# Fitting a minibinder to a type 11 methyltransferase

This site on a type 11 methyltransferase from Actinomycetes poses a mixed chemical problem. Acidic and basic side chains lie close to nonpolar ones, so a binder must cover hydrophobic surface without burying charges that lack a partner.

The target sequence: MSQQTVSRYDPHADWYVEHTGAWDSAAADVLPSDLAGQRILDQACGWGQLSRILAERGARVSGVDLSENLVGHARELEAAAPLGIEYLVGDATTTSWWDGEPYDQVVCNMALMDIDDLPGALSAAAAVVAPGGLFTLTVFHPCFPGRADDPDTLPSWPPDRGYAAEGWWTTGRSGVRGHVGANHRMLSTYLNAVLAAGFELVAVGEEAGELPRIFWARGRRRG

The starting 63-residue minibinder: VDFEALYRAVSSAPSREDLARAWRSAPRELIRAYRRAKAEGRDPSVIQREGRRIHRAYLRLRR

Modelled complex:
Amino acid sequence: MSQQTVSRYDPHADWYVEHTGAWDSAAADVLPSDLAGQRILDQACGWGQLSRILAERGARVSGVDLSENLVGHARELEAAAPLGIEYLVGDATTTSWWDGEPYDQVVCNMALMDIDDLPGALSAAAAVVAPGGLFTLTVFHPCFPGRADDPDTLPSWPPDRGYAAEGWWTTGRSGVRGHVGANHRMLSTYLNAVLAAGFELVAVGEEAGELPRIFWARGRRRG
Amino acid sequence: VDFEALYRAVSSAPSREDLARAWRSAPRELIRAYRRAKAEGRDPSVIQREGRRIHRAYLRLRR
């Protein structure tokens, strides 16, 4: 059994912080602008860009990430520009970091492709969200291979194997896919994992535009 | 750190591209200023106020 106990981002955290793109907060575009009164978990929060948007919208935010270095950056930014966010180093596929107080929502933004244990991540989200609470995920669109004419495109699947070939891959070059790699999964794999974790799907969507690079889904925890 | 320069770079960005560029550097500058204040035993509250101000300007304009 493969266990993801060390973040692939830890050796590259400084690089990642310096080169982070707008997709770091993609979930903000599909969440309400007023989150006052909600307790929200940023699951696999990285260095906290989404967490900070959620806090500015009025949420009480906790962020959890496996990368000590990324959480370290998030905590330093919190200290330098406080919004009241709590950051935790922890395995987002488990509940070992959780204090037992339920969240109103869990958001997993642009992170599941970095997590080997997809069922574990979704089970953890289902465990910590209150009954009837919401889970929102965003990922690079599973069906989108990128653009040949745009070197900054982050394709979901390896160009040399095809869409149906699930698993971890890397370009062996520069960029996020070269430094960190990604887990490719078919769209159905994500949706079935959400259902299997006990969520009822309430909405799905895609980034607007000619080439939708982001897929998102929202589920509600049953009962 | 020149907080007014950082704030102006963010709040007066003429395009989304310029806004993104200004924001790529601002977290590092804020963290550096905070670390320096702590190392020198100075009260970081000015840095924290300015950091929140700059971040809020970014978030308003990102929309």
């Amino acid at each position: 059994m493969s266990q993801q106990t060390v973040s692939r981002y830890d050796p590259h955290a400084d690089w990642y912080v310096e080169h982070t793109g707008a997709w770091d907060s993609a979930a903000a575009d599909v969440l309400p602008s007023d989150l006052a009164g909600q307790r929200i978990l940023d699951q696999a929060c990285g260095w906290g860009q989404l967490s900070r948007i959620l806090a500015e919208r009025g949420a009480r935010v906790s962020g959890v990430d496996l990368s000590e270095n990324l959480v370290g950056h998030a905590r330093e930014l919190e200290a330098a520009a406080p919004l009241g966010i709590e950051y935790l180093v922890g395995d987002a596929t488990t509940t070992s970091w959780w204090d037992g107080e339920p969240y109103d929502q869990v958001v997993c933004n642009m992170a599941l492709m970095d997590i080997d244990d997809l069922p574990g991540a979704l089970s953890a989200a289902a465990a910590v969200v209150a009954p009837g609470g919401l889970f929102t995920l965003t990922v690079f669109h599973p069906c989108f291979p990128g653009r040949a004419d745009d070197p900054d495109t982050l394709p979901s699947w390896p160009p040399d194997r095809g869409y149906a070939a699930e698993g971890w891959w890397t370009t062996g070059r520069s960029g996020v896919r070269g430094h960190v790699g990604a887990n490719h999964r078919m769209l159905s794999t994500y949706l079935n994992a959400v259902l299997a974790a006990g969520f009822e799907l309430v909405a799905v969507g895609e980034e607007a535009g000619e080439l939708p690079r982001i897929f998102w889904a929202r589920g509600r925890r049953r009962g | 750190v020149d907080f007014e320069a950082l704030y102006r770079a963010v709040s007066s960005a003429p395009s989304r591209e310029d806004l993104a560029r200004a924001w790529r550097s601002a977290p590092r500058e804020l963290i550096r200023a905070y670390r320096r204040a702590k190392a020198e035993g100075r009260d970081p509250s000015v840095i924290q106020r300015e950091g929140r101000r700059i971040h809020r300007a970014y978030l308003r304009l990102r929309r």

All structures and binding effects here are model predictions, not experimental findings. Each trial modifies the current lead, initially the starting design. Substitutions are always in the binder, and target residues are marked as such.

## Trial 1: arginine 24 to glutamate, glutamine 48 to valine

Following arginine 24 to glutamate and glutamine 48 to valine, the complex shows impaired predicted binding. In the current lead, Arg24 grazes target Glu18, while Gln48 hydrogen-bonds to the backbone of target Ala79. Glutamate may repel its acidic neighbour, and valine's side chain cannot hydrogen-bond, but the variant has no reliable placement to confirm either idea.

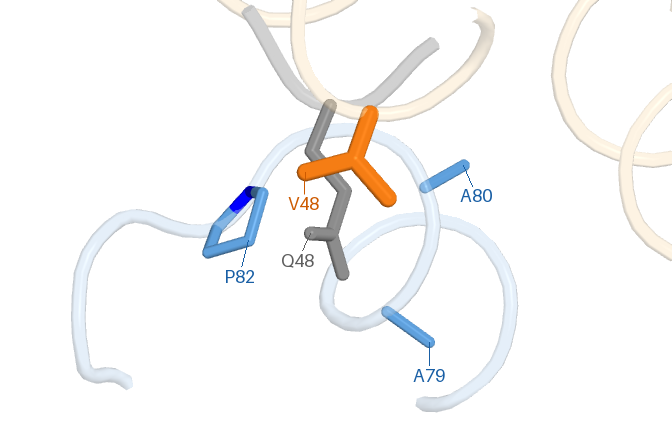
Glutamine 48 to valine near target Ala79, Ala80 and Pro82, with the old side chain gray, the new orange and target residues blue. Here and below, any dashes link polar atoms that lie close in one sampled model; a bond that most other predictions lack is treated as absent in the text.

## Trial 2: isoleucine 31 to leucine, arginine 63 to lysine

As a result of isoleucine 31 to leucine and arginine 63 to lysine, predicted affinity falls. Ile31 rests against target Glu76 and Leu77, and the terminal Arg63 pairs with target Asp29. Both substitutions preserve chemical class while changing shape. The variant's position is uncertain, leaving the loss unexplained.

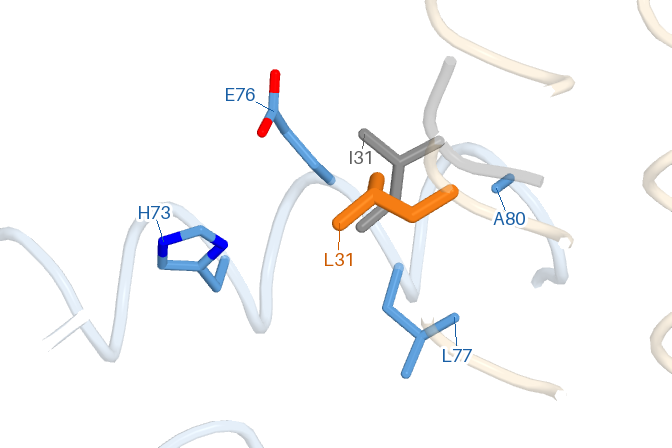
Isoleucine 31 to leucine near target Glu76 and Leu77.

## Trial 3: tyrosine 34 to alanine, glutamine 48 to asparagine

When tyrosine 34 to alanine and glutamine 48 to asparagine are introduced, the modelled complex is much weaker. Both original residues contact target Ala79 and Ala80, at a helix end. Shorter side chains may fail to reach it, although no dependable structure emerges.

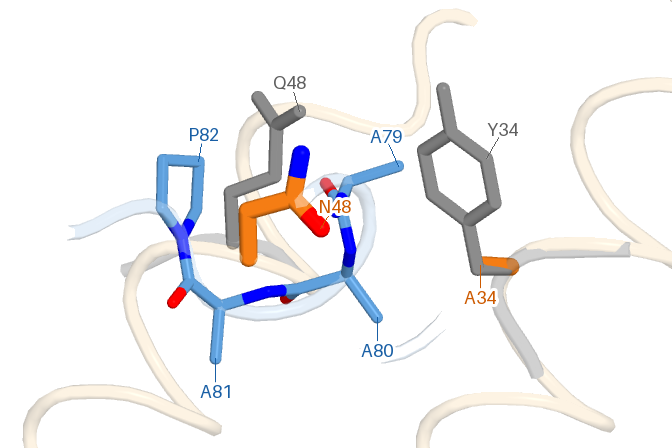
Tyrosine 34 to alanine and glutamine 48 to asparagine, overlaid on the earlier pose near target Ala79 and Ala80.

## Trial 4: arginine 28 to glutamate, glutamine 48 to methionine

Following arginine 28 to glutamate and glutamine 48 to methionine, predicted binding is severely impaired. Arg28 lies against target Glu18, so charge reversal could cause repulsion, and methionine lacks glutamine's hydrogen-bonding amide. Both are inferences, since the variant cannot be placed confidently.

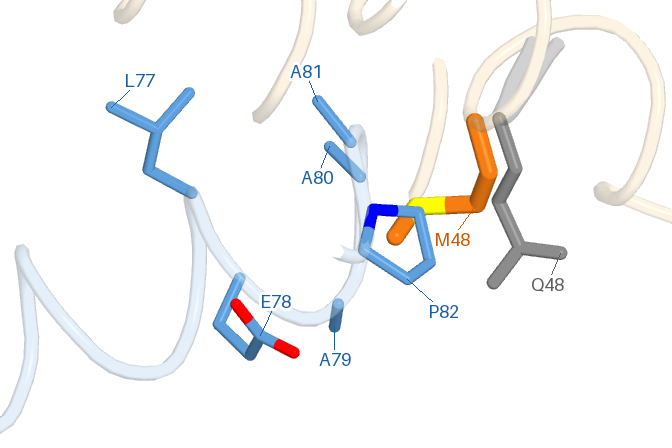
Glutamine 48 to methionine, overlaid on the earlier pose near target Ala79, Ala80 and Pro82.

## Trial 5: arginine 35 to histidine, arginine 56 to asparagine

As a result of arginine 35 to histidine and arginine 56 to asparagine, much predicted affinity is lost. These arginines form salt bridges with target Glu76 and Glu56, respectively. The new contacts are unresolved, but shorter, largely neutral residues probably sustain neither bridge.

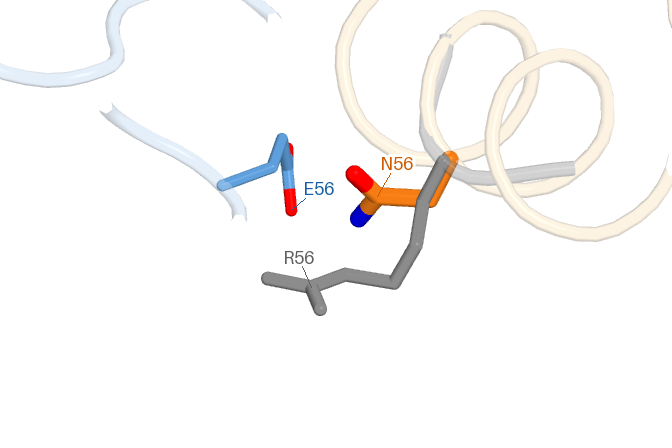
Arginine 56 to asparagine, overlaid on the earlier pose near target Glu56.

## Trial 6: isoleucine 31 to histidine, arginine 52 to glutamate

When isoleucine 31 to histidine and arginine 52 to glutamate are introduced, the computed complex is far weaker. Histidine brings polarity toward target Leu77, while glutamate shortens a side chain that lay along target Ala81 and Pro82. Nonpolar packing may suffer, though the variant's arrangement remains unclear.

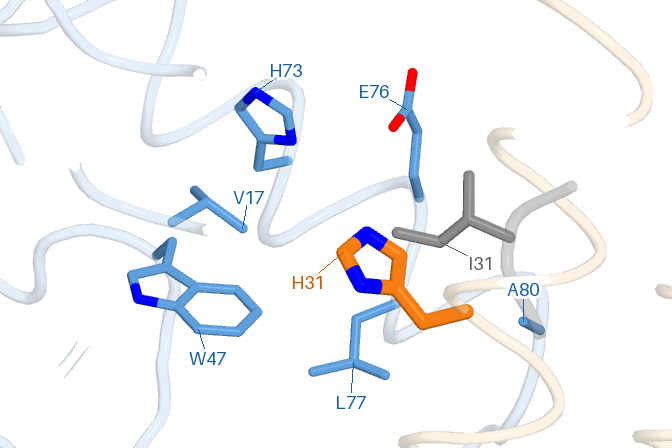
Isoleucine 31 to histidine near target Trp47, Glu76 and Leu77.

## Trial 7: tyrosine 34 to isoleucine, glutamine 48 to tryptophan

Following tyrosine 34 to isoleucine and glutamine 48 to tryptophan, modelled binding is greatly impaired. Isoleucine removes the ring covering target Ala79 and Ala80, and tryptophan may be too bulky beside target Pro82. Without a trustworthy structure, the cause stays open.

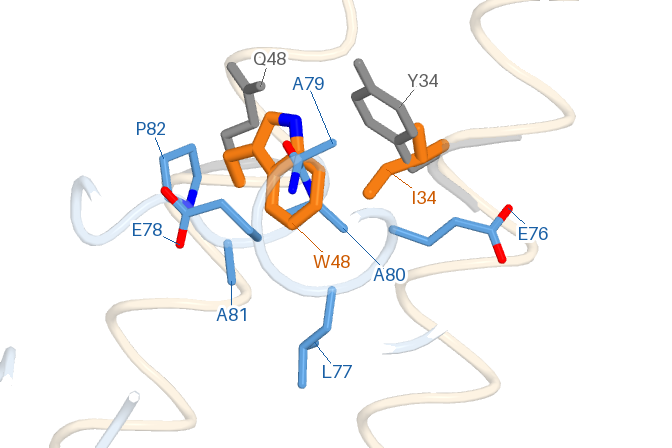
Tyrosine 34 to isoleucine and glutamine 48 to tryptophan, overlaid on the earlier pose near target Ala79, Ala80 and Pro82.

## Trial 8: proline 27 to alanine, histidine 55 to phenylalanine

As a result of proline 27 to alanine and histidine 55 to phenylalanine, predicted affinity rises sharply. Ala27 keeps proline's contacts with target Trp47 and Leu77, and restores a backbone NH that may suit helix 2. On helix 3, His55 met target Arg52; Phe55 also reaches target Ile53 and Leu83, plausible partners for a nonpolar ring.

The binder shifts, bringing Arg16 into a salt bridge with target Asp29, and Glu17 and Ala20 against target Ala22. Neither substitution can be credited alone, and both carry forward into the current lead.

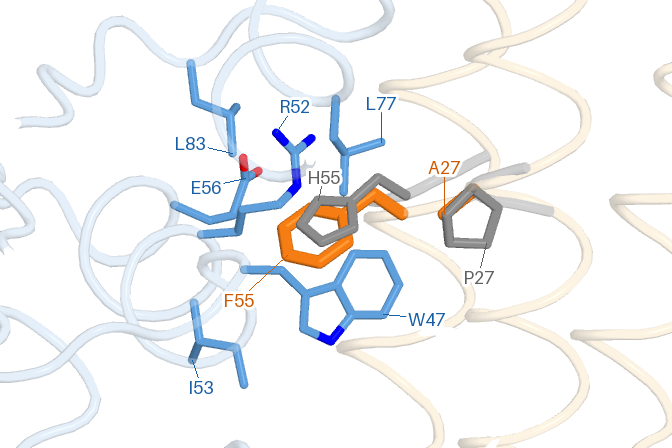
Proline 27 to alanine and histidine 55 to phenylalanine, with target Trp47, Ile53, Leu77 and Leu83.

## Trial 9: arginine 24 to methionine, leucine 59 to alanine

When arginine 24 to methionine and leucine 59 to alanine are introduced, the predicted complex is tighter. In the shifted binder, Arg24 hydrogen-bonds to target Glu18 and Thr20. Met24 gives up those bonds and lies against target Trp47 and Gln49. Ala59 surrenders leucine's packing on target Ile53 and only brushes target Glu56.

Meanwhile, Arg28 gains a hydrogen bond to the backbone of target Val17, and Ile31 reaches target Trp47. These adjustments may outweigh the losses. This variant becomes the current lead.

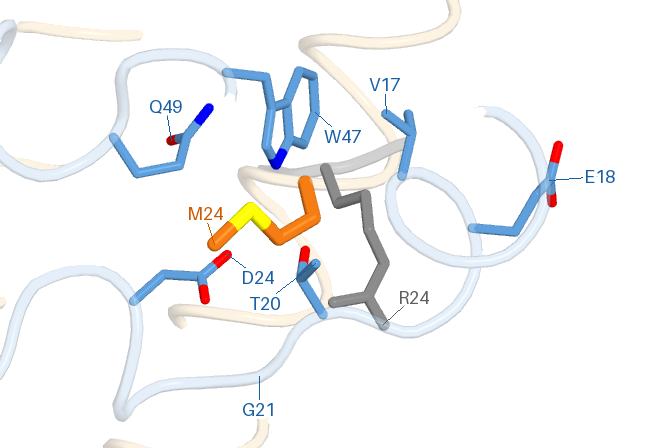
Arginine 24 to methionine near target Glu18, Thr20, Trp47 and Gln49.

## Trial 10: arginine 16 to histidine, arginine 62 to glutamine

Following arginine 16 to histidine and arginine 62 to glutamine, computed binding is impaired. Both arginines pair with target Asp29, and Arg62 also hydrogen-bonds to target Ser25. His16 makes no lasting contact and Gln62 only marginal ones, suggesting that this aspartate favors positive partners.

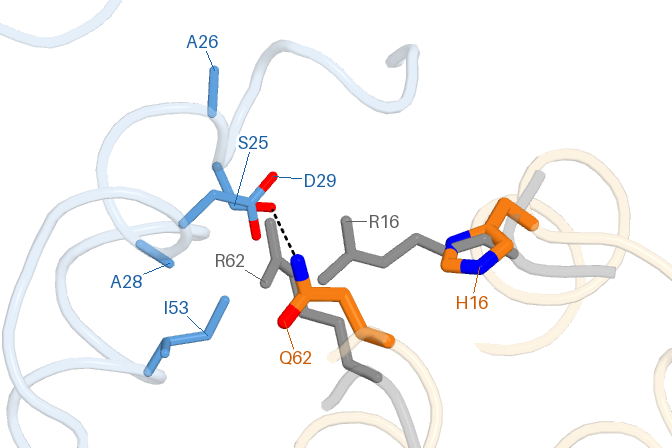
Arginine 16 to histidine and arginine 62 to glutamine near target Ser25, Asp29 and Ile53.

## Trial 11: arginine 28 to isoleucine, arginine 35 to tyrosine

As a result of arginine 28 to isoleucine and arginine 35 to tyrosine, expected affinity drops steeply. Neutral replacements cannot keep the respective salt bridges to target Glu18 and Glu76. That is a plausible cause, but no convincing bound arrangement is available to check.

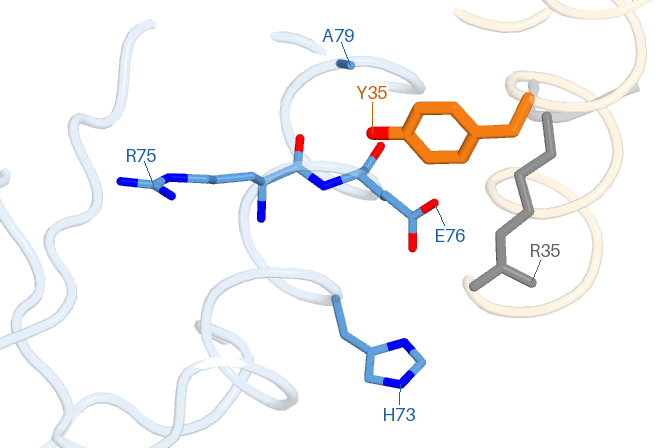
Arginine 35 to tyrosine, overlaid on the earlier pose near target His73 and Glu76.

## Trial 12: methionine 24 to glutamine, valine 46 to glutamate

When methionine 24 to glutamine and valine 46 to glutamate are introduced, predicted binding is essentially no different. Gln24 still touches target Trp47 and trades packing on target Gln49 for hydrogen bonds to target Thr20 and Gly21, perhaps an even exchange. Position 46 makes no persistent contact either way. The current lead stands.

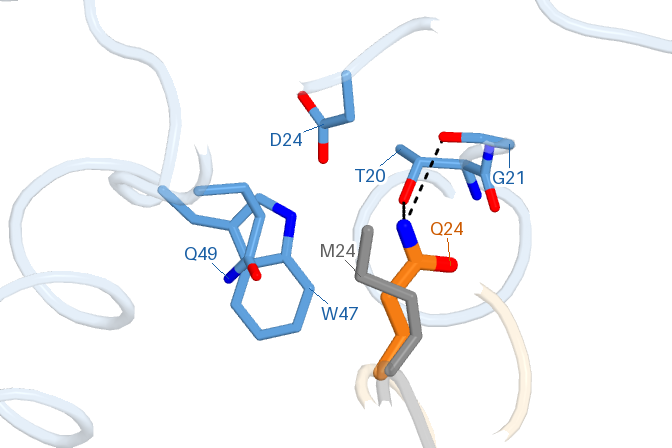
Methionine 24 to glutamine near target Thr20, Gly21 and Trp47.

## Trial 13: arginine 16 to lysine, alanine 27 to tyrosine

Following arginine 16 to lysine and alanine 27 to tyrosine, modelled binding is strongly impaired. Lys16, although positive, loses the bridge to target Asp29. Tyr27 adds contact with target Val17 and a hydrogen bond to target His73, but Arg28 releases target Val17. The large ring may displace its neighbours.

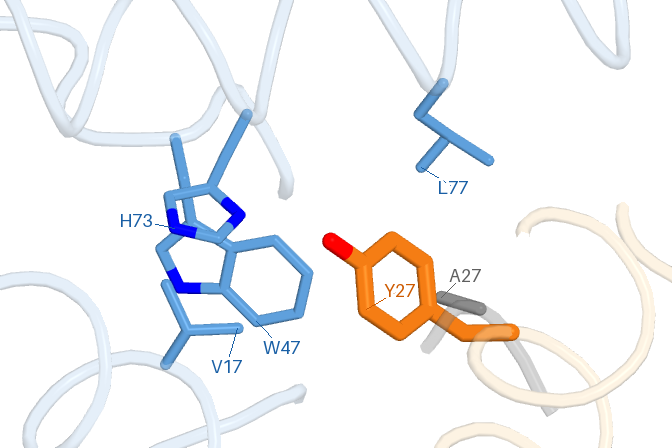
Alanine 27 to tyrosine near target Val17, Trp47, His73 and Leu77.

## Trial 14: isoleucine 31 to glutamine, arginine 62 to tyrosine

As a result of isoleucine 31 to glutamine and arginine 62 to tyrosine, much computed affinity is lost. Glutamine would put an amide beside target Trp47 and Leu77, and tyrosine offers target Asp29 no charge. The variant's placement is doubtful, so both explanations are tentative.

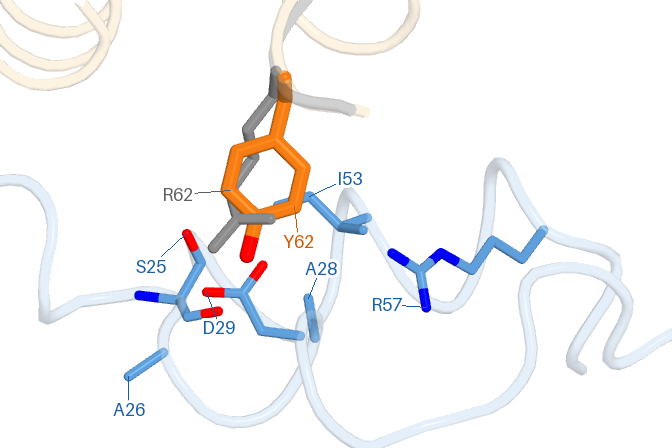
Arginine 62 to tyrosine, overlaid on the earlier pose near target Ser25, Asp29 and Ile53.

## Trial 15: tryptophan 23 to phenylalanine, methionine 24 to arginine

When tryptophan 23 to phenylalanine and methionine 24 to arginine are introduced, the predicted complex is weaker. Phe23 still meets target Leu77 but lacks the ring NH that bonds to target Gln49. Arg24 regains backbone bonds to target Glu18 and Thr20, while Arg28 loses target Val17. Either substitution could be responsible.

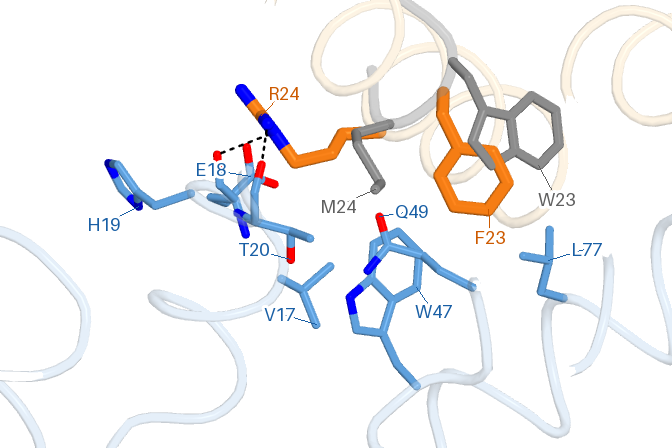
Tryptophan 23 to phenylalanine and methionine 24 to arginine near target Glu18, Trp47 and Gln49.

## Trial 16: isoleucine 31 to leucine, phenylalanine 55 to leucine

Following isoleucine 31 to leucine and phenylalanine 55 to leucine, expected binding is heavily impaired. Position 31 loses target Trp47, position 55 loses target Ile53, and Arg56 no longer bridges to target Glu56. Both replacements remain hydrophobic, so shape probably matters.

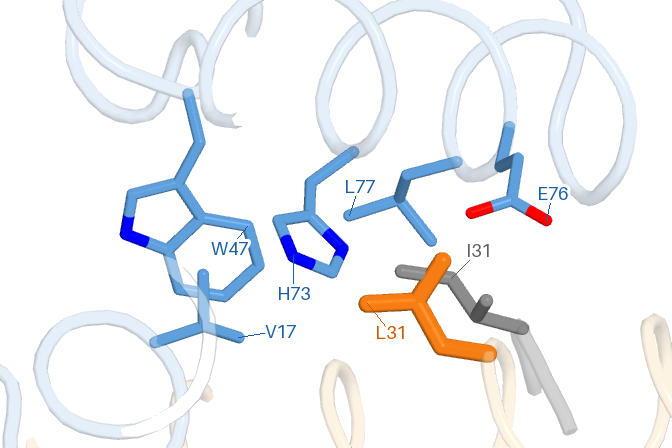
Isoleucine 31 to leucine near target Trp47, Glu76 and Leu77.

## Trial 17: glutamine 48 to phenylalanine, arginine 62 to serine

As a result of glutamine 48 to phenylalanine and arginine 62 to serine, predicted affinity falls greatly. Phe48 retains packing on target Ala80 and Pro82 but forfeits the bond to target Ala79. Ser62 scarcely reaches target Asp29 and Ile53. Lost polar anchoring at both positions may explain the decline.

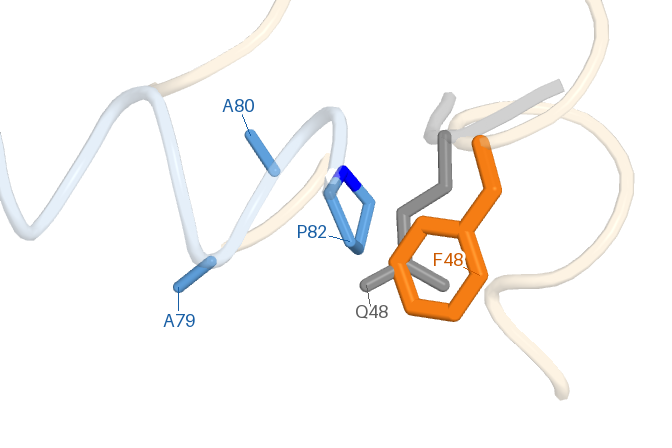
Glutamine 48 to phenylalanine near target Ala79, Ala80 and Pro82.

## What this target wants from a binder

The best design comes from trial 9 and is predicted to bind far better than the start. It carries Met24, Ala27, Phe55 and Ala59.

Its sequence: VDFEALYRAVSSAPSREDLARAWMSAARELIRAYRRAKAEGRDPSVIQREGRRIFRAYARLRR

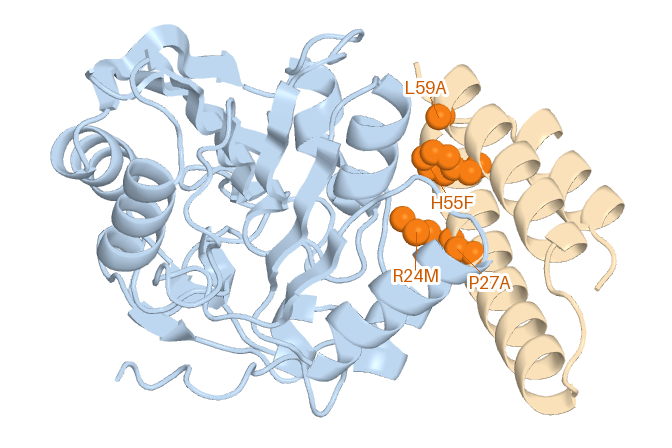
The final complex, with the target pale blue, the binder pale orange and side chains that differ from the start as orange spheres.

Because substitutions come in pairs, preferences at single positions remain inferences. The predictions favor closely fitted nonpolar groups: small Ala27 and branched Ile31 against target Trp47 and Leu77, aromatic Phe55 against target Ile53 and Leu83, and Tyr34 over target Ala79 and Ala80. Position 24 appears to suit neutral methionine or glutamine.

Around this core, they favor hydrogen-bond donors at Trp23 and Gln48, and arginines facing the target's acids: binder positions 16 and 62 for target Asp29, 28 and the untested 32 for target Glu18, 35 for target Glu76, and 56 for target Glu56. They disfavor replacing the tested arginines, removing or shortening the amide side chain at 48, placing a large ring at 27, and making 31 polar or differently branched.